# A nanobody against holo-[acyl-carrier-protein] synthase

The target is holo-[acyl-carrier-protein] synthase from Vibrio cholerae serotype O1.

Target sequence: MIVGLGTDIAEIERVEKALARSGENFARRILTDSELEQFHASKQQGRFLAKRFAAKEAASKALGTGIAQGVTFHDFTISHDKLGKPLLILSGQAAELASQLQVENIHLSISDERHYAMATVILERR

Starting nanobody, numbered sequentially along the chain: QVQLQESGGGLVQAGGSLRLSCAASGSSVTFIQTDWDRQAPGKQRELVATITLSGNTNYADSVKGRFTISRDNAKNTVYLQMNSLKPEDTAVYYCNAASGYIGGRREHYWGQGTQVTVSS

Here is the predicted structure of the unmutated complex.
């Protein structure tokens, strides 16, 4: 049973401009420490950040709050399984809200093209 | 494999106190929620107390003011302090827990239970 759905689209150029203007401080507001290590190793930092931003915005919309009410970007971490499928890890307030909604499974899909990154999150309970 | 083990049950006179413990062993897992349930003979299992990752607590009306749930993160152990015990508190007490969403899913864990008997 679906209890939440969120989608978000991020313009890669806008993210690149924000990164150029604010440097690593902008990335740190969005990324966890483990994600920052991957960000520094990426050859396409703007695209990397745009995908993570879209994924976390989509997740927060699926929870019903957006990035608000104690839900922060750092409550979300994107990891990958053995096949490279993105997985969404929740912590903090985001994890508590998901538990209150009785979420059993979290589905994340990320797509990008030349100019945009997009993410969709579905929250599923029994 | 993560396993939950309850302890601290036993026989106590009405008006007495007991402290139950729920300890996790095996792989380290962060719990988003831990519950104490109880089941008396011939009755359905009922929720007694809940503690969340942030420390928010909830109690069944029948135990409010008498029972306190708490957590020691260093020992990865959840406690149920039971004061002013009544014969109707006699039951098998179970702890159960849910993990956080580490791999995009919620994992559930159950203990075997500990008997609490309150004599008149």
């Amino acid at each position: 049973m679906i209890v939440g759905l969120g989608t978000d689209i991020a313009e890669i150029e806008r993210v690149e401009k924000a990164l150029a203007r604010s440097g690593e401080n902008f990335a740190r507001r969005i990324l966890t420490d483990s994600e920052l290590e991957q960000f520094h190793a990426s050859k396409q930092q703007g695209r990397f950040l745009a995908k993570r931003f879209a994924a976390k915005e989509a997740a927060s919309k699926a929870l019903g709050t957006g990035i608000a009410q104690g839900v922060t970007f750092h409550d979300f971490t994107i990891s990958h399984d053995k096949l490279g499928k993105p997985l969404l890890i929740l912590s903090g307030q985001a994890a508590e809200l998901a538990s209150q909604l009785q979420v059993e499974n979290i589905h994340l899909s990320i797509s990008d093209e030349r100019h945009y990154a997009m993410a969709t999150v579905i929250l599923e309970r029994r | 494999q993560v396993q939950l083990q309850e302890s601290g049950g036993g026989l106590v006179q009405a008006g007495g106190s007991l402290r139950l413990s729920c300890a996790a062993s095996g792989s380290s897992v962060t719990f988003i929620q831990t519950d104490w349930d109880r089941q008396a003979p011939g009755k359905q299992r009922e929720l007694v107390a809940t503690i969340t990752l942030s420390g928010n607590t909830n109690y069944a009306d029948s135990v409010k003011g008498r029972f306190t749930i708490s957590r020691d993160n260093a020992k990865n152990t959840v406690y149920l302090q039971m004061n002013s015990l009544k014969p109707e508190d006699t039951a098998v007490y179970y702890c159960n827990a849910a993990s956080g969403y580490i791999g995009g899913r919620r994992e559930h864990y159950w203990g075997q239970g500990t008997q609490v008997t309150v004599s008149s």

All structures and binding outcomes here are computed predictions, with no affinity measurements behind them.

## CDR3 and the target's Leu90 and Ser99

Trial 1 combines Y101I and R106Y. The binder's Tyr101 lies against the target's Leu90, Ala95, Ala98, Val103 and Ile106, pairs its backbone with Leu90, and hydrogen-bonds to the backbone of Ala98, Ser99 and Val103. The binder's Arg106 bonds to the target's Ser99 and pairs its backbone with Glu104. The predicted effect is strongly negative, and no reliable complex emerges. Isoleucine lacks tyrosine's reach and hydroxyl, which may explain the loss, although either mutation could be responsible.

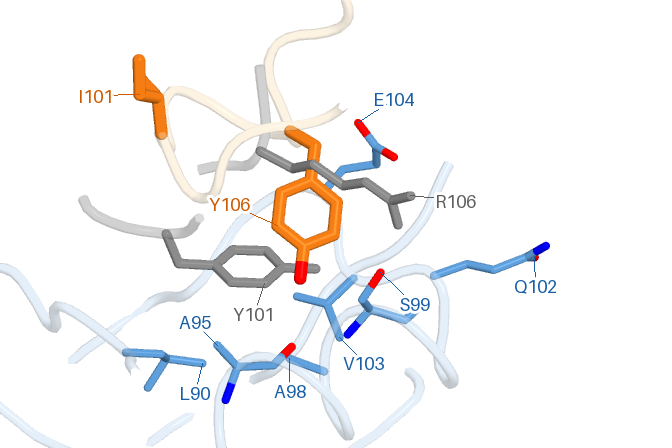
Y101I and R106Y, laid onto the baseline pose near the target's Leu90, Ser99 and Glu104, with old side chains gray, new ones orange and target residues blue. These views use one predicted model apiece and draw its polar contacts as dashes; the text goes by what most predictions agree on, which may be fewer bonds.

Trial 2 pairs Y101P with I102V, replacing the same tyrosine and a neighbor that only grazes the target's Ile89. Again the predicted effect is strongly negative, with the binder's position left uncertain. Proline has neither an aromatic ring nor a backbone NH, making it the likelier cause.

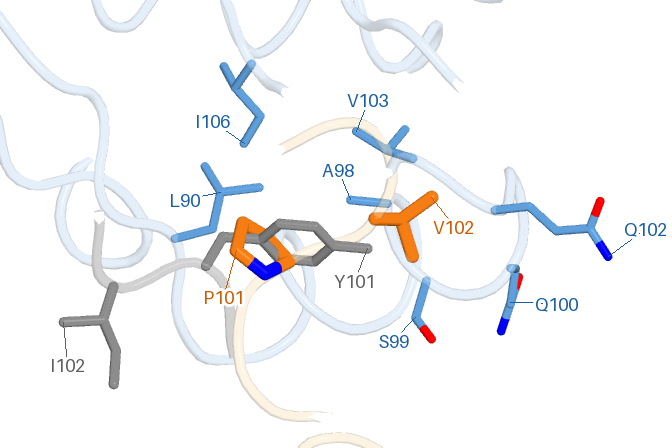
Y101P and I102V, laid onto the baseline pose near the target's Leu90, Ala98 and Val103.

Trial 3 introduces A98N and R106A. The binder's Ala98 has no lasting contact, while its Arg106 engages the target's Ser99 and Glu104. A large positive effect is predicted, and this design becomes the baseline. Ala106 keeps the backbone pairing with Glu104, and Asn98 now hydrogen-bonds to Ser99. In CDR1, Ile32 and Gln33 settle against Ser99, and Gln33 bonds to the backbone of the target's Gln100. Removing the long arginine may let the loops close in as asparagine takes over its polar role, but the two contributions cannot be separated.

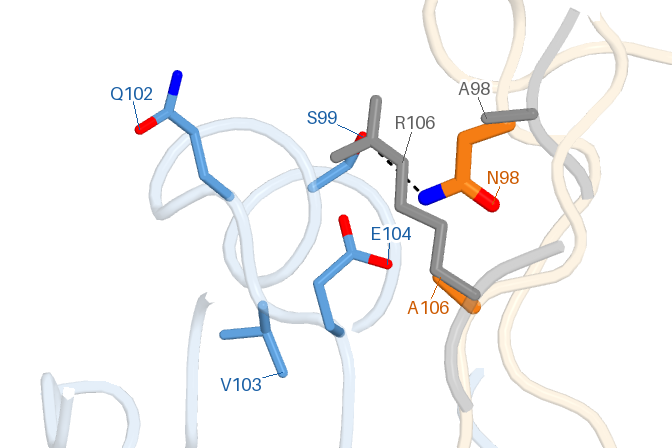
R106A and A98N beside the target's Ser99, Gln102, Val103 and Glu104.

## Backbone pairing and the edge of CDR2

Trial 4 makes L53S and A106L. The binder's Leu53 only brushes the target's Glu96, and its Ala106 rests on Glu104, backbone to backbone. The predicted effect is sharply negative, and the model cannot place the binder reliably. A branched leucine may crowd the pairing, though Ser53 could contribute.

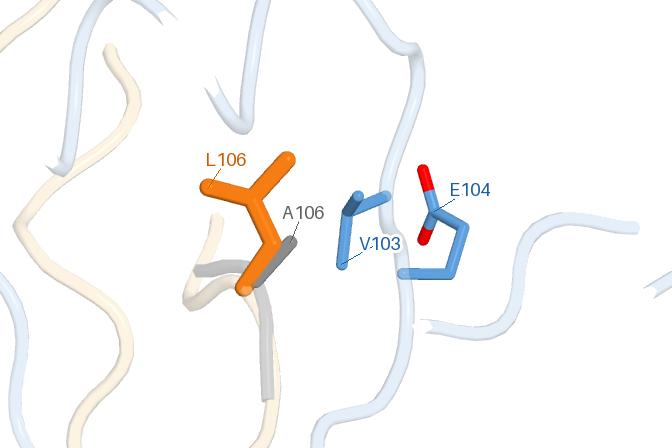
A106L beside the target's Val103 and Glu104.

In trial 5, L53H accompanies G104A. Binder Leu53 is at the fringe of the interface, whereas Gly104 forms backbone hydrogen bonds with the target's Leu88 and Ile106. This pair has a strongly negative predicted effect and yields no dependable pose. Glycine permits close approach and unusual backbone angles, so even a methyl group might disturb the pairing; histidine's share is unknown.

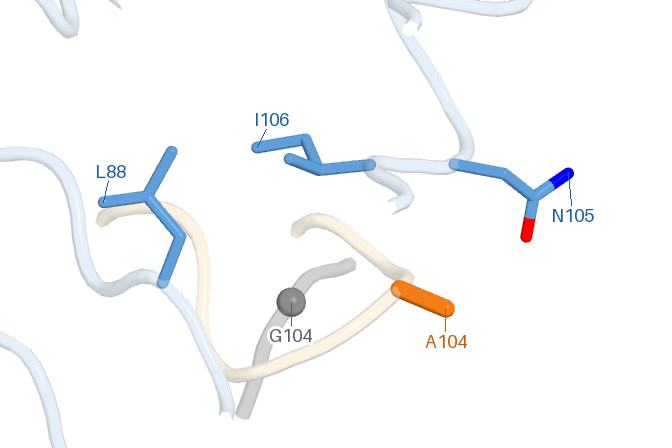
G104A beside the target's Leu88, Asn105 and Ile106.

Trial 6 tests L53K and A106Y, again at the binder residues next to the target's Glu96 and Glu104. The effect is predicted to be strongly negative, with no settled binding mode. The rigid ring may fit poorly where alanine, or a flexible arginine, is accommodated, but the accompanying lysine leaves the cause open.

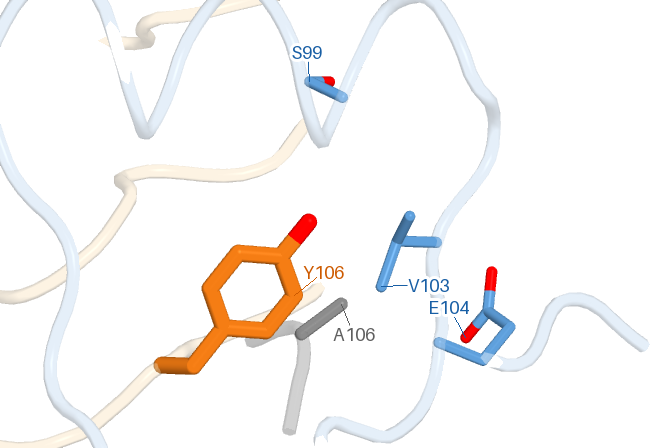
A106Y, laid onto the baseline pose near the target's Ser99, Val103 and Glu104.

## CDR2 and the target's helix

Trial 7 brings T52S and T57I. In the baseline, binder Thr52 leans on the target's Gln100, and Thr57 makes no persistent contact. The predicted effect is positive, and both mutations enter the baseline. Ser52 hydrogen-bonds to the target's Glu96, while Ile57 stays out of contact. The binder's Gln33 gains a bond to the Ser99 backbone, and its Asp35 and Leu47 reach the target's Gln102. Dropping threonine's methyl may allow closer seating against the helix, although an indirect effect of Ile57 remains possible.

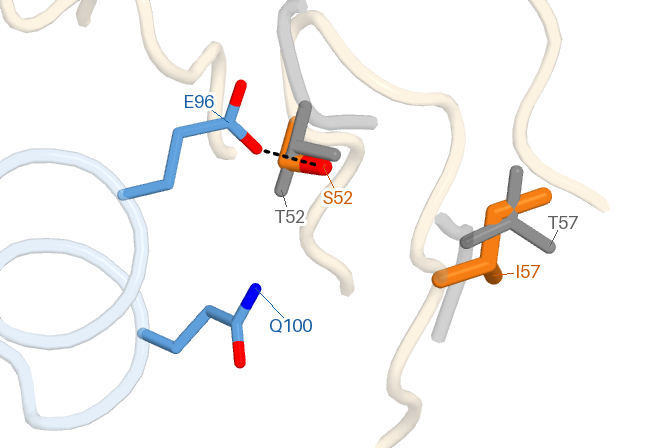
T52S and T57I, shown with the target's Glu96 and Gln100.

## The CDR3 glycines and their surroundings

Trial 8 combines G104F and H108N. Binder Gly104 pairs with the target's Leu88 and Ile106, and His108 hydrogen-bonds to its Glu104. Here the predicted effect is heavily negative, and no trustworthy pose results. Phenylalanine may obstruct the backbone pairing, while the shorter asparagine may fail to reach the glutamate.

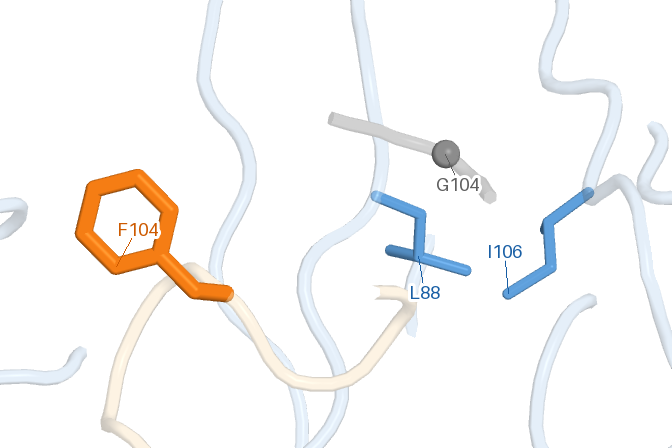
G104F, laid onto the baseline pose near the target's Leu88 and Ile106.

Trial 9 makes S54Y and G103F. Binder Ser54 hydrogen-bonds to the target's Glu96 through both backbone and side chain, and Gly103 lightly touches Leu87, Leu88 and Ile89. A large negative effect is predicted. Tyr54 merely rests against Glu96, which now bonds to the binder's Asn56. Phe103 contacts the target's Ser79 and Leu87 and pairs its backbone with Leu88. The contacts do not readily explain so large a loss; strain from replacing a loop glycine is one possibility.

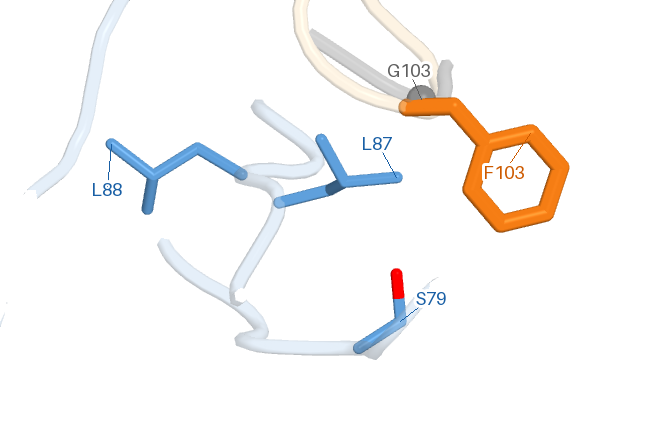
G103F beside the target's Ser79, Leu87 and Leu88.

Trial 10 applies L53I and S54R, changing the binder's glancing contact and its hydrogen bonds to the target's Glu96. The predicted effect is neutral, so the baseline stands. Ile53 remains peripheral, while Arg54 lies along the target's Gly92, Gln93 and Glu96 and bonds to Gln93. Binder Asn56 gains a bond to Glu96, but Asn98 loses its bond to Ser99. Gains and losses seem to balance.

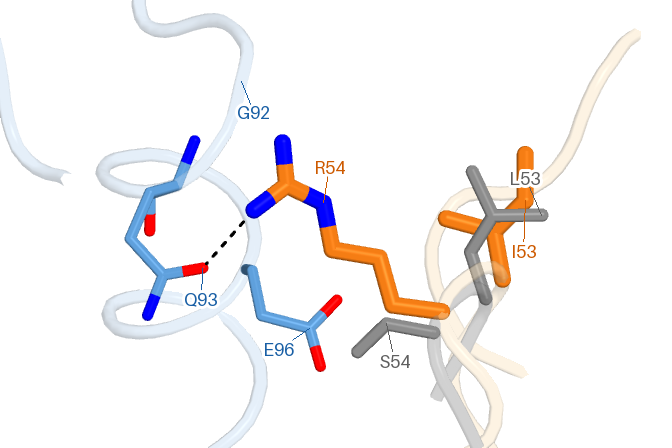
S54R and L53I near the target's Gly92, Gln93 and Glu96.

Trial 11 joins L53I to G104F, replacing the binder leucine near the target's Glu96 and the glycine paired with Leu88 and Ile106. The predicted effect is negative. Ile53 now sits against Glu96. Phe104 rests on the target's Leu87 and keeps the pairing with Ile106, but loses that with Leu88. Since L53I was tolerated in trial 10, the disrupted pairing is the likelier cause.

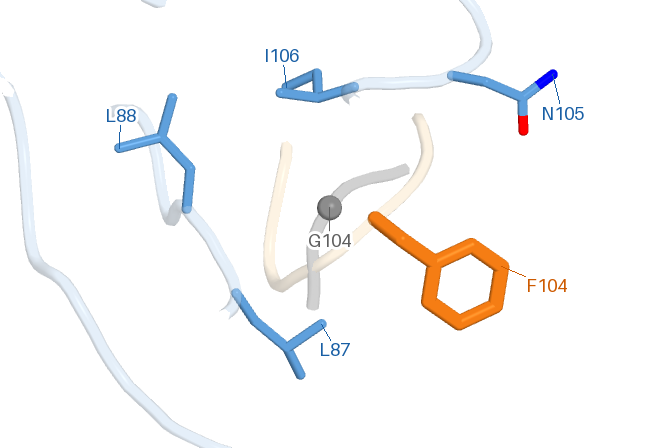
G104F among the target's Leu87, Leu88, Asn105 and Ile106.

## The helix and the flank at Glu104

Trial 12 introduces S52R and Y101H. Binder Ser52 bonds to the target's Glu96, and Tyr101 fills the site between Leu90, the helix and Val103. The prediction is a strongly negative effect, without a credible pose. Histidine is aromatic but shorter and more polar, so it may neither fill this site nor reach the backbone groups beyond. Arginine could also crowd the helix.

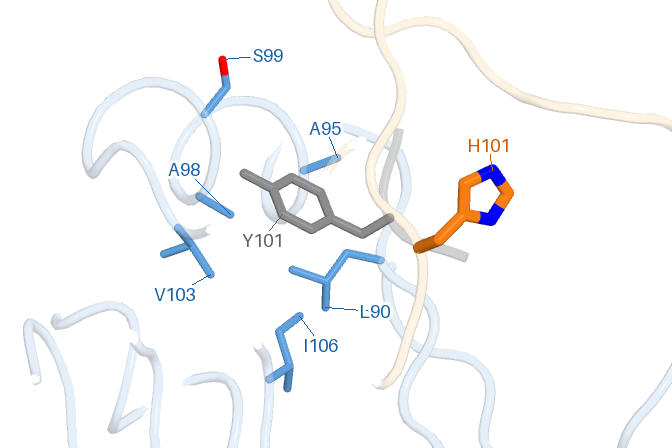
Y101H among the target's Leu90, Ala95, Ala98, Ser99, Val103 and Ile106.

Trial 13 tests Q33L and H108R. Binder Gln33 bonds to the backbone of the target's Ser99 and Gln100, and His108 to its Glu104. The predicted effect is neutral, and neither mutation is kept. Leu33 touches Ser99 and Gln100 without hydrogen bonds, and binder Asn98 loses its bond to Ser99. Arg108 forms a salt bridge with Glu104 and lies against the target's Arg126 despite their like charges. Arg126 also gains a salt bridge with binder Asp35 and contact with Trp110. These gains may offset the lost hydrogen bonds.

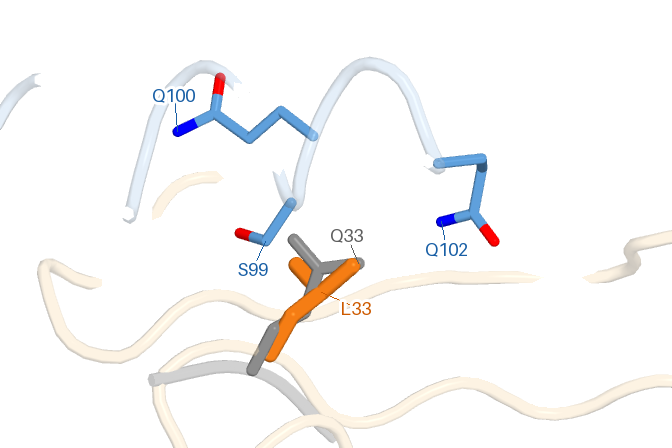
Q33L beside the target's Ser99, Gln100 and Gln102.

Trial 14 pairs N98R with A106V. Binder Asn98 bonds to the target's Ser99, and Ala106 pairs with its Glu104. The predicted effect is negative by a wide margin. Arg98 forms a salt bridge with Glu104 and Val106 keeps the backbone pairing, yet binder Gln33 loses its hold on Ser99 and Gln100. The added bulk plausibly pushes CDR1 off the helix, a cost the salt bridge does not repay.

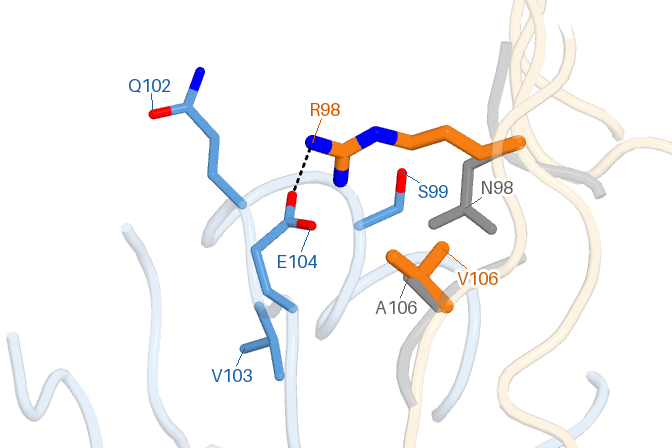
A106V and N98R near the target's Ser99, Gln102, Val103 and Glu104.

Trial 15 combines E107Q and H108R. Binder Glu107 has no stable contact, and His108 bonds to the target's Glu104. The predicted effect is positive, and both mutations are adopted. Gln107 makes no lasting contact either. Arg108 again forms a salt bridge with Glu104 and lies against Arg126, which engages binder Asp35 and Trp110. This time Gln33 and Asn98 keep their hydrogen bonds, which may explain the difference from trial 13, though removing the charge at position 107 could also help.

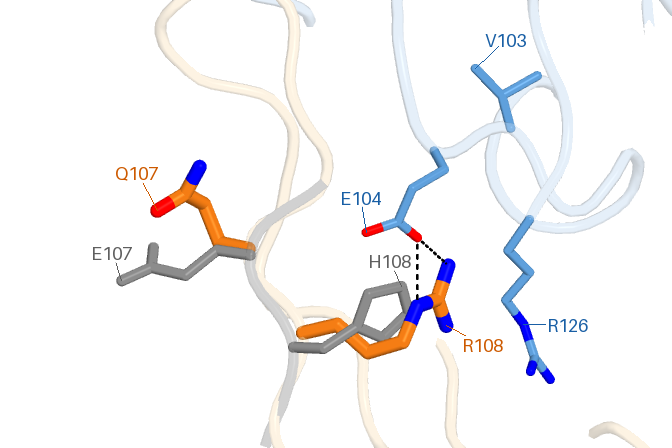
H108R and E107Q near the target's Val103, Glu104 and Arg126.

## The assembled interface

The best design comes from trial 15 and carries T52S, T57I, A98N, R106A, E107Q and H108R. Its interface is modelled with confidence, and its predicted binding is far better than that of the start.

Final sequence: QVQLQESGGGLVQAGGSLRLSCAASGSSVTFIQTDWDRQAPGKQRELVATISLSGNINYADSVKGRFTISRDNAKNTVYLQMNSLKPEDTAVYYCNANSGYIGGRAQRYWGQGTQVTVSS

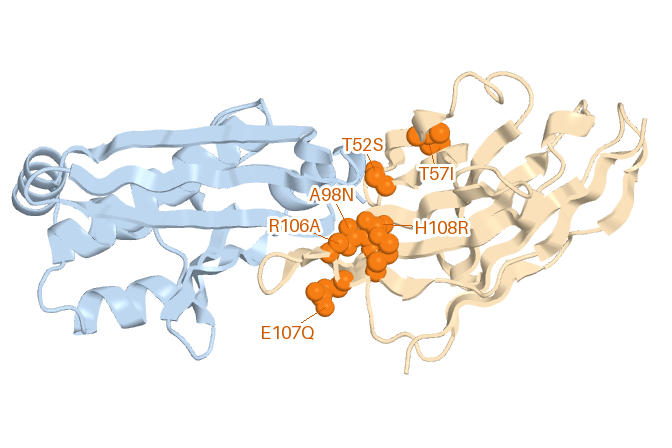
The final complex, with the target pale blue, the binder pale orange and side chains that differ from the start as orange spheres.

## What the target asks of a binder

The predictions favor a CDR3 that pairs its backbone with the target's Leu88, Leu90, Glu104 and Ile106. Binder position 101 suits tyrosine, whose ring fills a hydrophobic site and whose hydroxyl can reach backbone groups. Positions 103 and 104 do best as glycine, and 106 as alanine.

Along the helix, the models favor neutral hydrogen-bonding side chains: serine at binder positions 52 and 54 for the target's Glu96, and Gln33 and Asn98 around its Ser99. Position 54 also tolerates arginine. On the flank, they favor binder Arg108 facing the target's Glu104, with Asp35 and Asp37 forming salt bridges to Arg126 and Trp110 lying against it.

Because every trial changes two residues, these preferences remain inferences. They argue against replacing the binder's Tyr101, adding bulk at 98, 103, 104 or 106, or giving up existing hydrogen bonds to the target's backbone for extra surface contact.